User: The target is the type IV secretion system putative lipoprotein VirB7, from Pseudomonadota: MKKILFTALAATALAGCATQSDQEAVVTVDQLTGQQWVVEDINGEGIIDNSRVTLNFTEENRVAGEATCNQYFARYSVEGQTLNIEKAATTMMACPEALMNQERRFLEALQNVRSFELDDTNALVLTGEGSRILAR

The starting design is a 71-residue minibinder: SMYEYYITARQMDMLKRYVKRHGLDLFTVLEEMGEELFGEDSEEEDAYLSQWSDEQFLELLDRARERLKAQ

Computed backbone of the complex, before any changes:
Amino acid sequence: MKKILFTALAATALAGCATQSDQEAVVTVDQLTGQQWVVEDINGEGIIDNSRVTLNFTEENRVAGEATCNQYFARYSVEGQTLNIEKAATTMMACPEALMNQERRFLEALQNVRSFELDDTNALVLTGEGSRILAR
Amino acid sequence: SMYEYYITARQMDMLKRYVKRHGLDLFTVLEEMGEELFGEDSEEEDAYLSQWSDEQFLELLDRARERLKAQ
Repeated sequence: MKKILFTALAATALAGCATQSDQEAVVTVDQLTGQQWVVEDINGEGIIDNSRVTLNFTEENRVAGEATCNQYFARYSVEGQTLNIEKAATTMMACPEALMNQERRFLEALQNVRSFELDDTNALVLTGEGSRILAR
Repeated sequence: SMYEYYITARQMDMLKRYVKRHGLDLFTVLEEMGEELFGEDSEEEDAYLSQWSDEQFLELLDRARERLKAQ
């Protein structure tokens, strides 16, 4: 028989509660870092056609991606559903004004993020300080 | 507010080709470029690279890559 069966059988009321809390935290963090997220909406505004805004959370506590024209990166920390993103670094290559405006909206919203969650469709929702980012 | 790396479109293209050629992560290379420019104990700062020659920019990328190998 598998060793896990005997460990699971030793799971008392204590192990049940602690296991549920730990598993939920691990699963949520794993979902955050397990894929690239493509941004669909920034503060109620959709993404310009033929442009791309992305979020990649690494297990080394880095978030990085395309901010439209430029690349960005920052350190992040997670505690429960609280998400803090440190001051970001970005490349500064000129591009058309509308794309630069979207890039600025994204980077400003990202710096305001204080929490994350997954909605019923498994979309990533980042919120904080009056900002909201939706990504899939 | 952000730390800004002022580069040309040519330099961005050079960076993307470089990371693809060497199987590197773009964001890891950008971070190590900052470490090379400002040192390990320095705060990150704005980087004004757009006036650099291709040779200077590639040398920076080579040094950033060497930093990654040392880790």

Where does it sit?

Expert: The structures are modeled, so every effect on binding is a prediction rather than a measurement. The binder's strand, Tyr3 to Tyr6, pairs through backbone hydrogen bonds with target Ala88, Thr90 and Met92. Its first helix rests by target Met93. Its second helix covers target Ala64, Gly65, Gln71 and Phe73, and forms a salt bridge to target Arg62.

User: With that as the baseline, what do Y5K and F27V do?

Expert: They bring a large predicted loss. In the baseline, binder Tyr5 lies against target Thr91, and binder Phe27 covers target Ala64, Gly65, Gln71 and Phe73. The candidate cannot be placed reliably, so its contacts are unknown. Losing aromatic surface may matter, but neither mutation can be singled out.

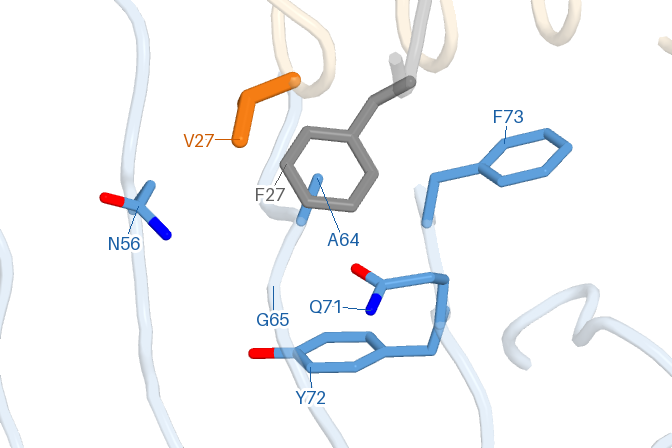
F27V near target Ala64, Gly65, Gln71 and Phe73, with the old side chain gray, the new one orange and target residues blue. In every panel, a dashed line is a polar contact in that particular model; the discussion ignores those that don't recur across predictions.

User: What about S1P with E31N?

Expert: Computed binding goes down. Binder Ser1 only grazes the target, whereas Glu31, in the second helix, pairs with target Arg62 and touches Phe73. No dependable arrangement emerges, but neutral asparagine cannot keep that salt bridge, which is a plausible cost.

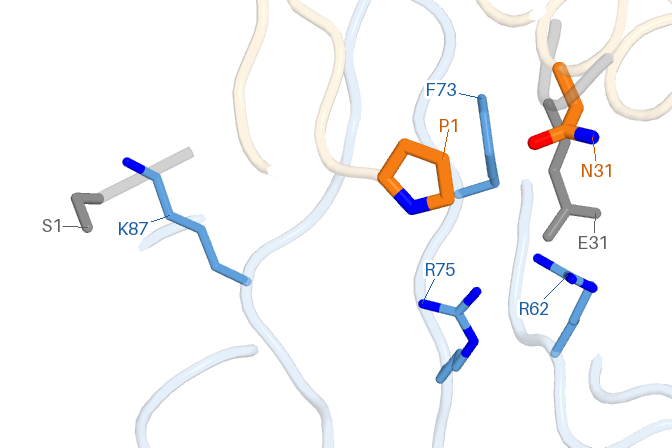
E31N and S1P with target Arg62, Phe73, Arg75 and Lys87.

User: And K16L alone?

Expert: This candidate is far less likely to bind, by the model. Lys16, in the binder's first helix, only brushes target Gln71, and the leucine version has no trustworthy placement. The contacts don't explain so large an effect.

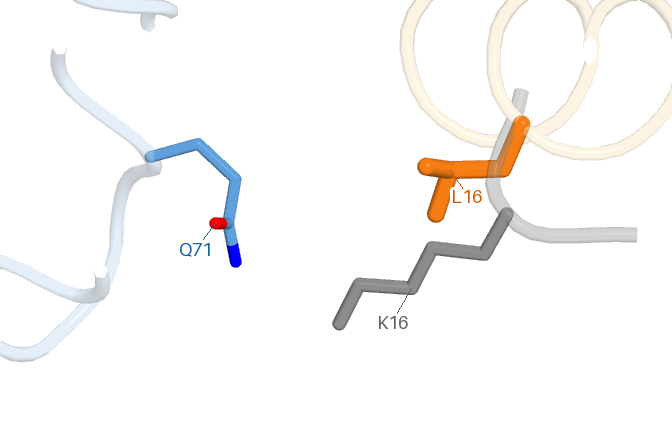
K16L beside target Gln71.

User: How do Y5L and F27Y fare?

Expert: They give a large predicted gain and become the baseline. Binder Leu5 gives up the tyrosine's contact with target Thr91 but keeps the backbone bonds to Thr90 and Met92. Binder Tyr27 still covers target Ala64, Gly65 and Gln71, leaves Phe73, and adds a hydrogen bond to Gln71, whose amide suits a hydroxyl partner. Binder Tyr3 now reaches target Phe73. Either mutation, or both, could be responsible.

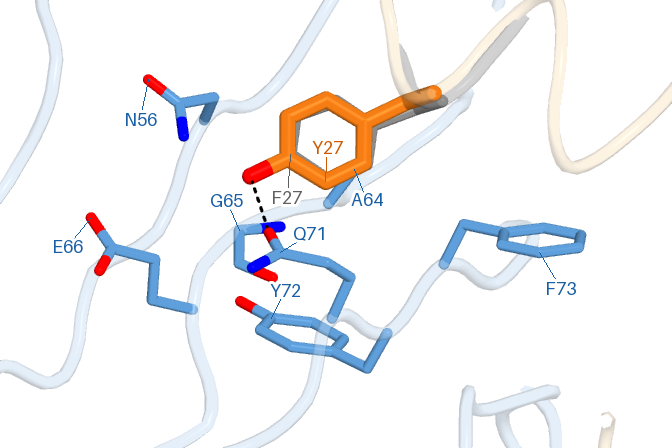
F27Y among target Ala64, Gly65, Gln71 and Phe73.

User: What happens with Y3D and E31V?

Expert: The candidate is predicted to bind much more weakly. Binder Asp3 gains a salt bridge to target Lys87 but loses the tyrosine's contact with Phe73. Binder Val31 still touches target Arg62 and Phe73, without the charge pairing. The new salt bridges, including one from binder Glu35 to target Arg75, apparently don't make up for what is removed.

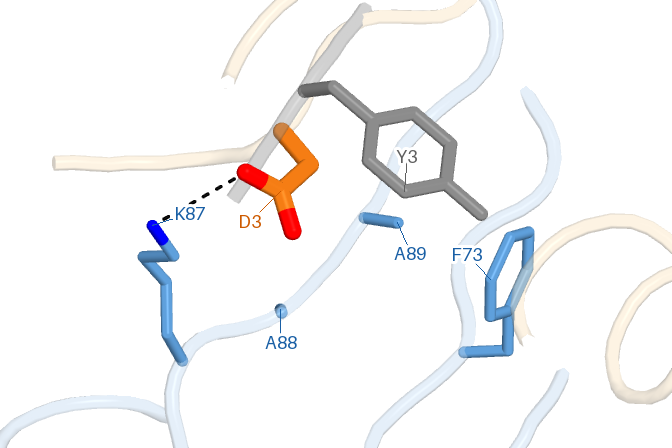
Y3D with target Phe73, Lys87, Ala88 and Ala89.

User: And S1A with M12V?

Expert: Computed binding falls sharply. Binder position 1 stays peripheral. Met12 reaches from the binder's first helix to target Gln71 and Met93, while the shorter valine only skims Met93. Lost reach is the likelier cause, though the mutations are not separated.

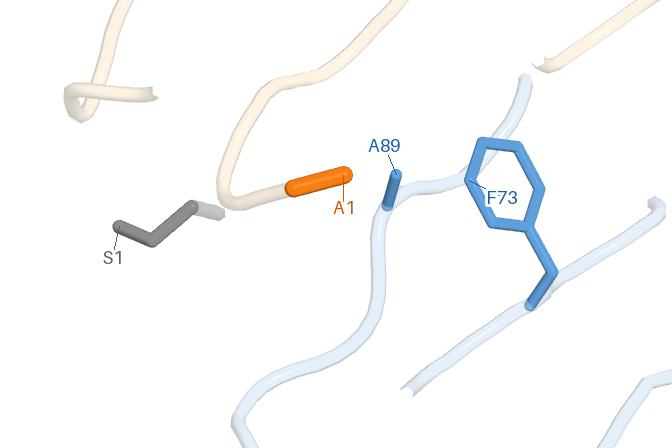
S1A with target Phe73 and Ala89.

User: What does Y6G do?

Expert: It makes a much poorer predicted binder. Tyr6, in the binder's strand, leans on target Met92, and with glycine the model finds no convincing complex. Glycine removes the ring and loosens the backbone, so both packing and strand pairing may suffer.

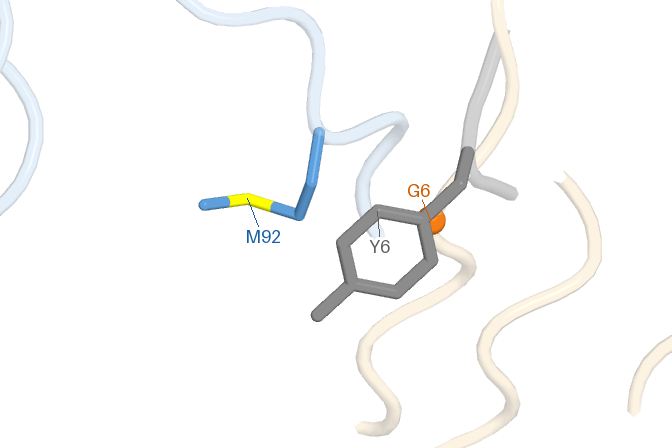
Y6G beside target Met92.

User: How about L5I with I7F?

Expert: The predicted loss is large. Binder Leu5 bonds to the backbone of target Thr90 and Met92. Binder Ile7, just past the strand, also bonds to that Met92 and nestles against target Thr91 and Met93. The candidate's placement is uncertain. Both replacements remain hydrophobic, which suggests that shape matters here.

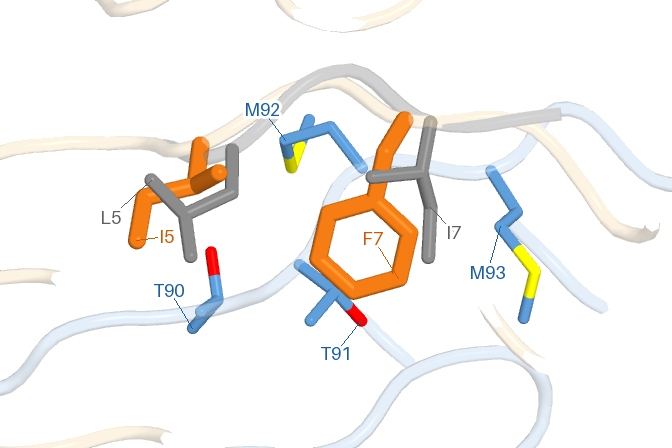
I7F and L5I along target Thr90 to Met93.

User: And I7F by itself?

Expert: Computed binding again drops steeply, with no reliable complex. This mutation is therefore enough without L5I. A rigid ring may not fit where the binder's branched isoleucine meets target Thr91 and Met93.

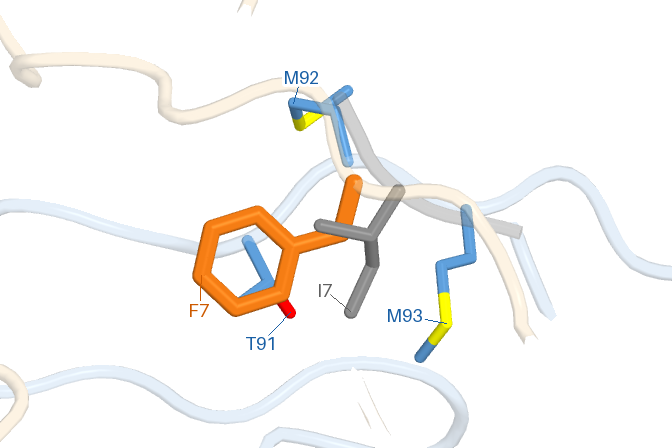
I7F with target Thr91, Met92 and Met93.

User: What comes of E4P and A9V?

Expert: The model rates this candidate much less likely to bind. Binder Pro4 still touches target Met92, and position 9 stays at the fringe of target Met93. However, binder Ile7 loses its backbone bond to target Met92. Proline may distort the strand, although a contribution from the valine can't be excluded.

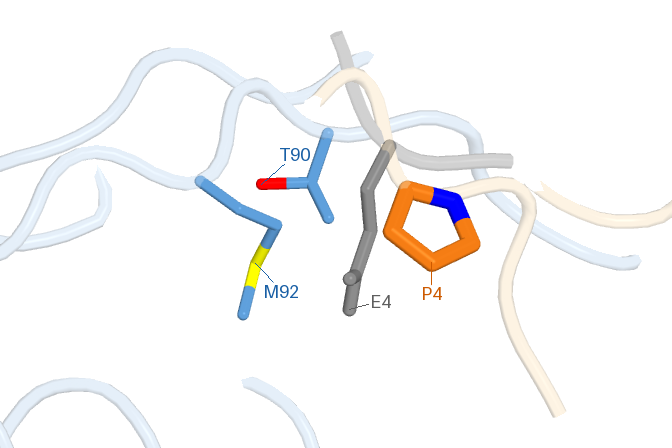
E4P near target Thr90 and Met92.

User: What about Y3R with E4S?

Expert: That is a predicted loss. Binder Arg3 keeps the strand paired, but lacks the ring contact with target Phe73 and puts a positive charge near target Lys87. Binder Ser4 still meets target Met92. Repulsion and lost packing are plausible causes, though the candidate with a negative charge at position 3 also loses.

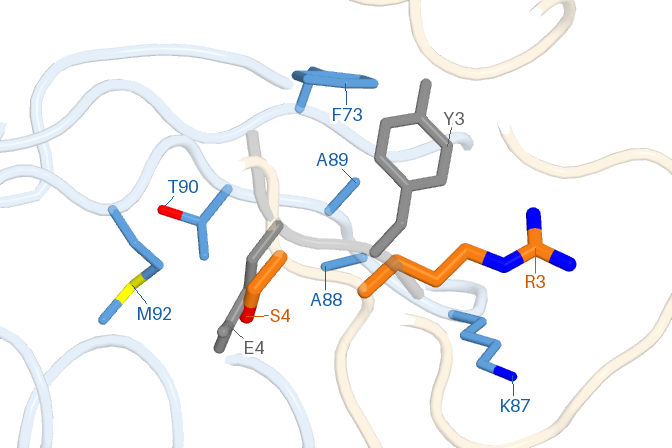
Y3R and E4S with target Phe73, Lys87, Ala89 and Met92.

User: And M2Q with I7S?

Expert: Predicted binding is far weaker. In the baseline, binder Met2 lies against target Lys87, and binder Ile7 against target Thr91 and Met93. Both loop residues become polar, which probably weakens their packing, but the model offers no firm arrangement to inspect.

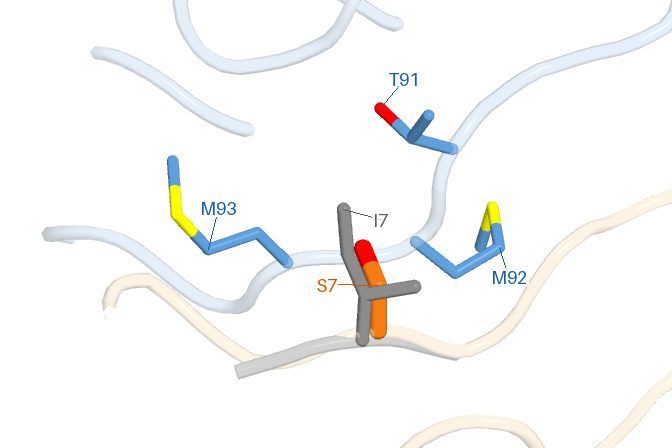
I7S with target Thr91, Met92 and Met93.

User: How do Y6V and L30W compare with the baseline?

Expert: They make a far poorer predicted binder, without a settled position on the target. Valine offers target Met92 less surface than binder Tyr6 does. Tryptophan may crowd the spot where Leu30, in the binder's second helix, meets target Gln71, Phe73 and Thr91. Either could account for the result.

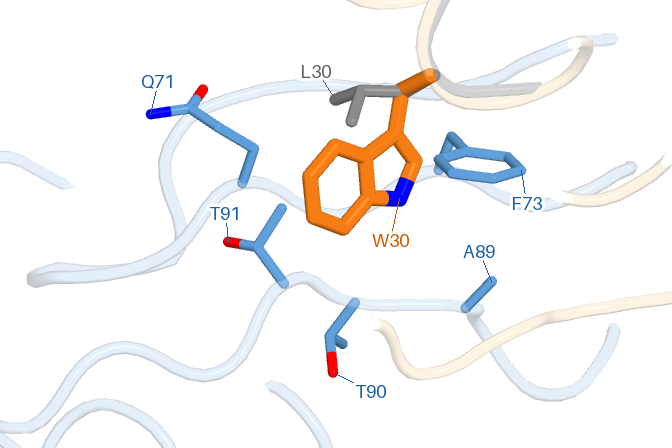
L30W, overlaid on the baseline's pose, with target Gln71, Phe73 and Thr91.

User: What does Y27S do?

Expert: Computed binding is about unchanged, and the baseline keeps Tyr27. Binder Ser27 loses the hydrogen bond to target Gln71 and only grazes Ala64 and Phe73. Meanwhile binder Met2 shifts onto target Thr90, Leu107 and Gln111, which may compensate. The ring and its hydrogen bond seem dispensable here, a reason not to credit the earlier gain to that bond alone.

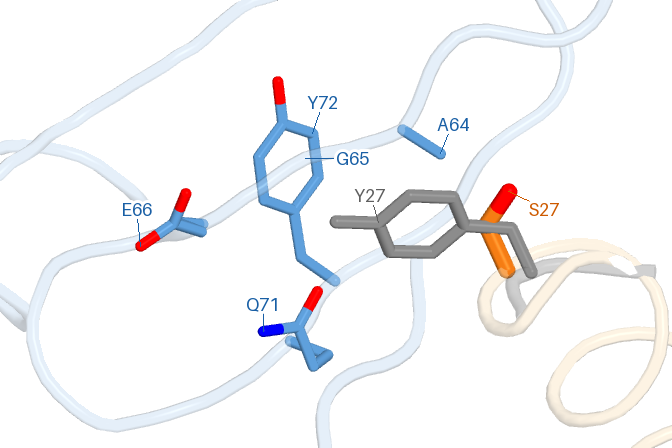
Y27S near target Ala64, Gly65 and Gln71.

User: And T28D?

Expert: It is predicted to bind much more tightly, and joins Y5L and F27Y in the baseline. Thr28, in the binder's second helix, has no lasting contact with the target, whereas Asp28 forms a salt bridge to target Arg62. Another carboxylate beside that positive side chain probably drives the gain, although binder Met2 and Tyr3 also change partners.

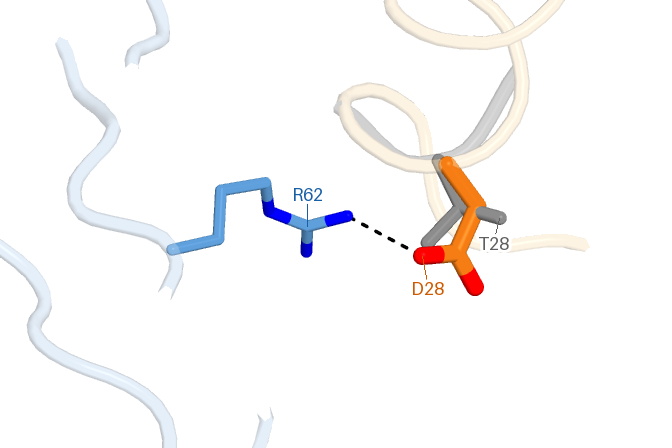
T28D beside target Arg62.

User: What about M12Y together with Y27S?

Expert: Computed binding goes down a long way. Binder Tyr12 hydrogen-bonds to target Gln71 and stays on Met93, but loses the methionine's contact with Thr91. Binder Ser27 gives up hydrogen bonds to target Gly65 and Gln71, and binder Asp25 loses its salt bridge to target Arg62. Since Y27S is neutral on the previous baseline, suspicion falls on M12Y, though Tyr27 may matter more alongside Asp28.

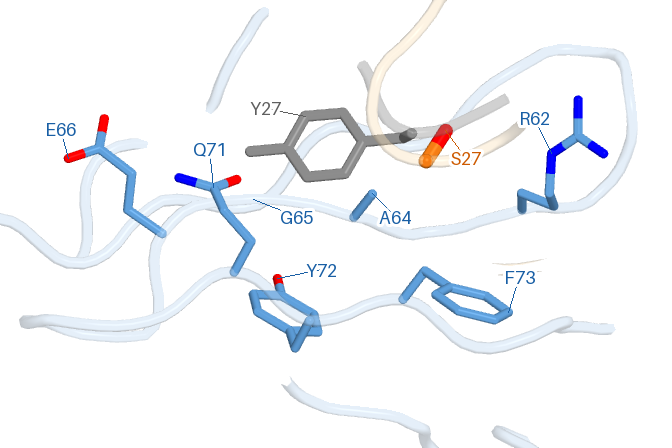
Y27S with target Arg62, Ala64, Gly65 and Gln71.

User: How do A9L and L30V fare?

Expert: They produce a large predicted loss, and the complex is left unresolved. Binder Ala9 sits at the edge of target Met93, and binder Leu30 rests on target Gln71 and Phe73. Leucine might crowd the first site, or valine might fall short at the second and suit the helix less well.

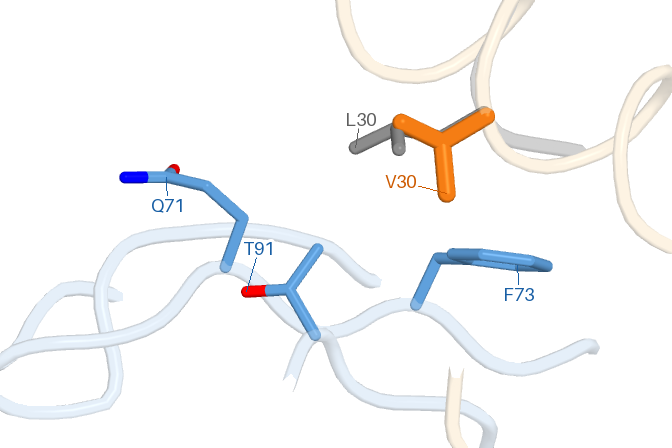
L30V, superimposed on the baseline's pose, with target Gln71, Phe73 and Thr91.

User: And I7A?

Expert: Binding becomes much less likely, by the model. Binder Ala7 only brushes target Met92 and Met93, losing the isoleucine's snug contact with Thr91 and Met93 and its backbone bond to Met92. As phenylalanine also fares badly, this position seems to need a particular size and shape.

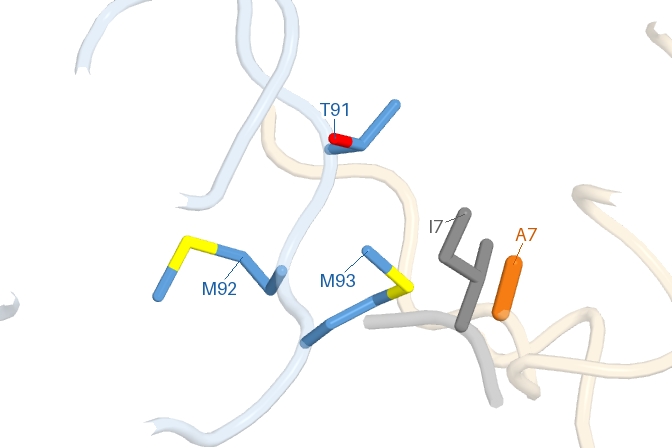
I7A with target Thr91, Met92 and Met93.

User: What do E4V and G34A do?

Expert: Computed binding goes up, and both mutations enter the baseline. Binder Val4 touches target Met92 as the glutamate does. Binder Ala34 reaches target Phe73, where glycine makes no steady contact. Binder Ala9 and Met12 also settle against target Met93 and Gln71, respectively. Valine favors strands and alanine favors helices, so either may steady the binder as well as help it pack.

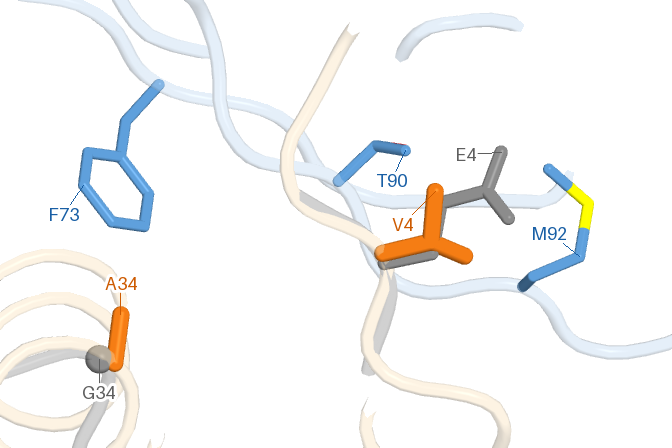
E4V and G34A with target Phe73, Thr90 and Met92.

User: Which candidate is best overall?

Expert: The one carrying E4V, Y5L, F27Y, T28D and G34A is a far better predicted binder than the start, with a confidently modeled interface. Its sequence is: SMYVLYITARQMDMLKRYVKRHGLDLYDVLEEMAEELFGEDSEEEDAYLSQWSDEQFLELLDRARERLKAQ

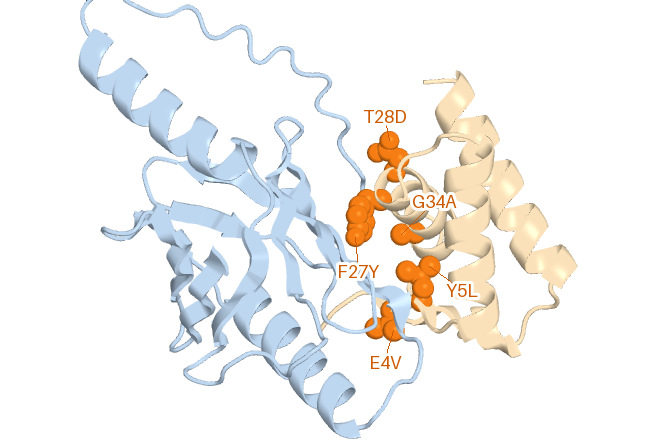
The whole final complex, with the target pale blue, the binder pale orange and side chains that differ from the start as orange spheres.

User: So what does this target want from a binder?

Expert: The predictions favor a strand paired with target Ala88 to Met92, carrying tyrosine at binder positions 3 and 6, valine at 4 and leucine at 5, followed by isoleucine at 7. A long, flexible methionine at binder position 12 suits target Gln71, Thr91 and Met93.

On the second helix, they favor acidic side chains at 28 and 31 facing target Arg62, with binder Leu30 and Ala34 against target Phe73. Binder Tyr27 fits by target Gly65 and Gln71, though serine is tolerated in one setting.

They disfavor glycine at binder position 6, a much larger or smaller residue at 7, and leucine at 16. Less certainly, because the evidence comes from paired mutations, they also argue against proline in the strand, a charge at 3, resizing 12 or 30, and removing the acid at 31.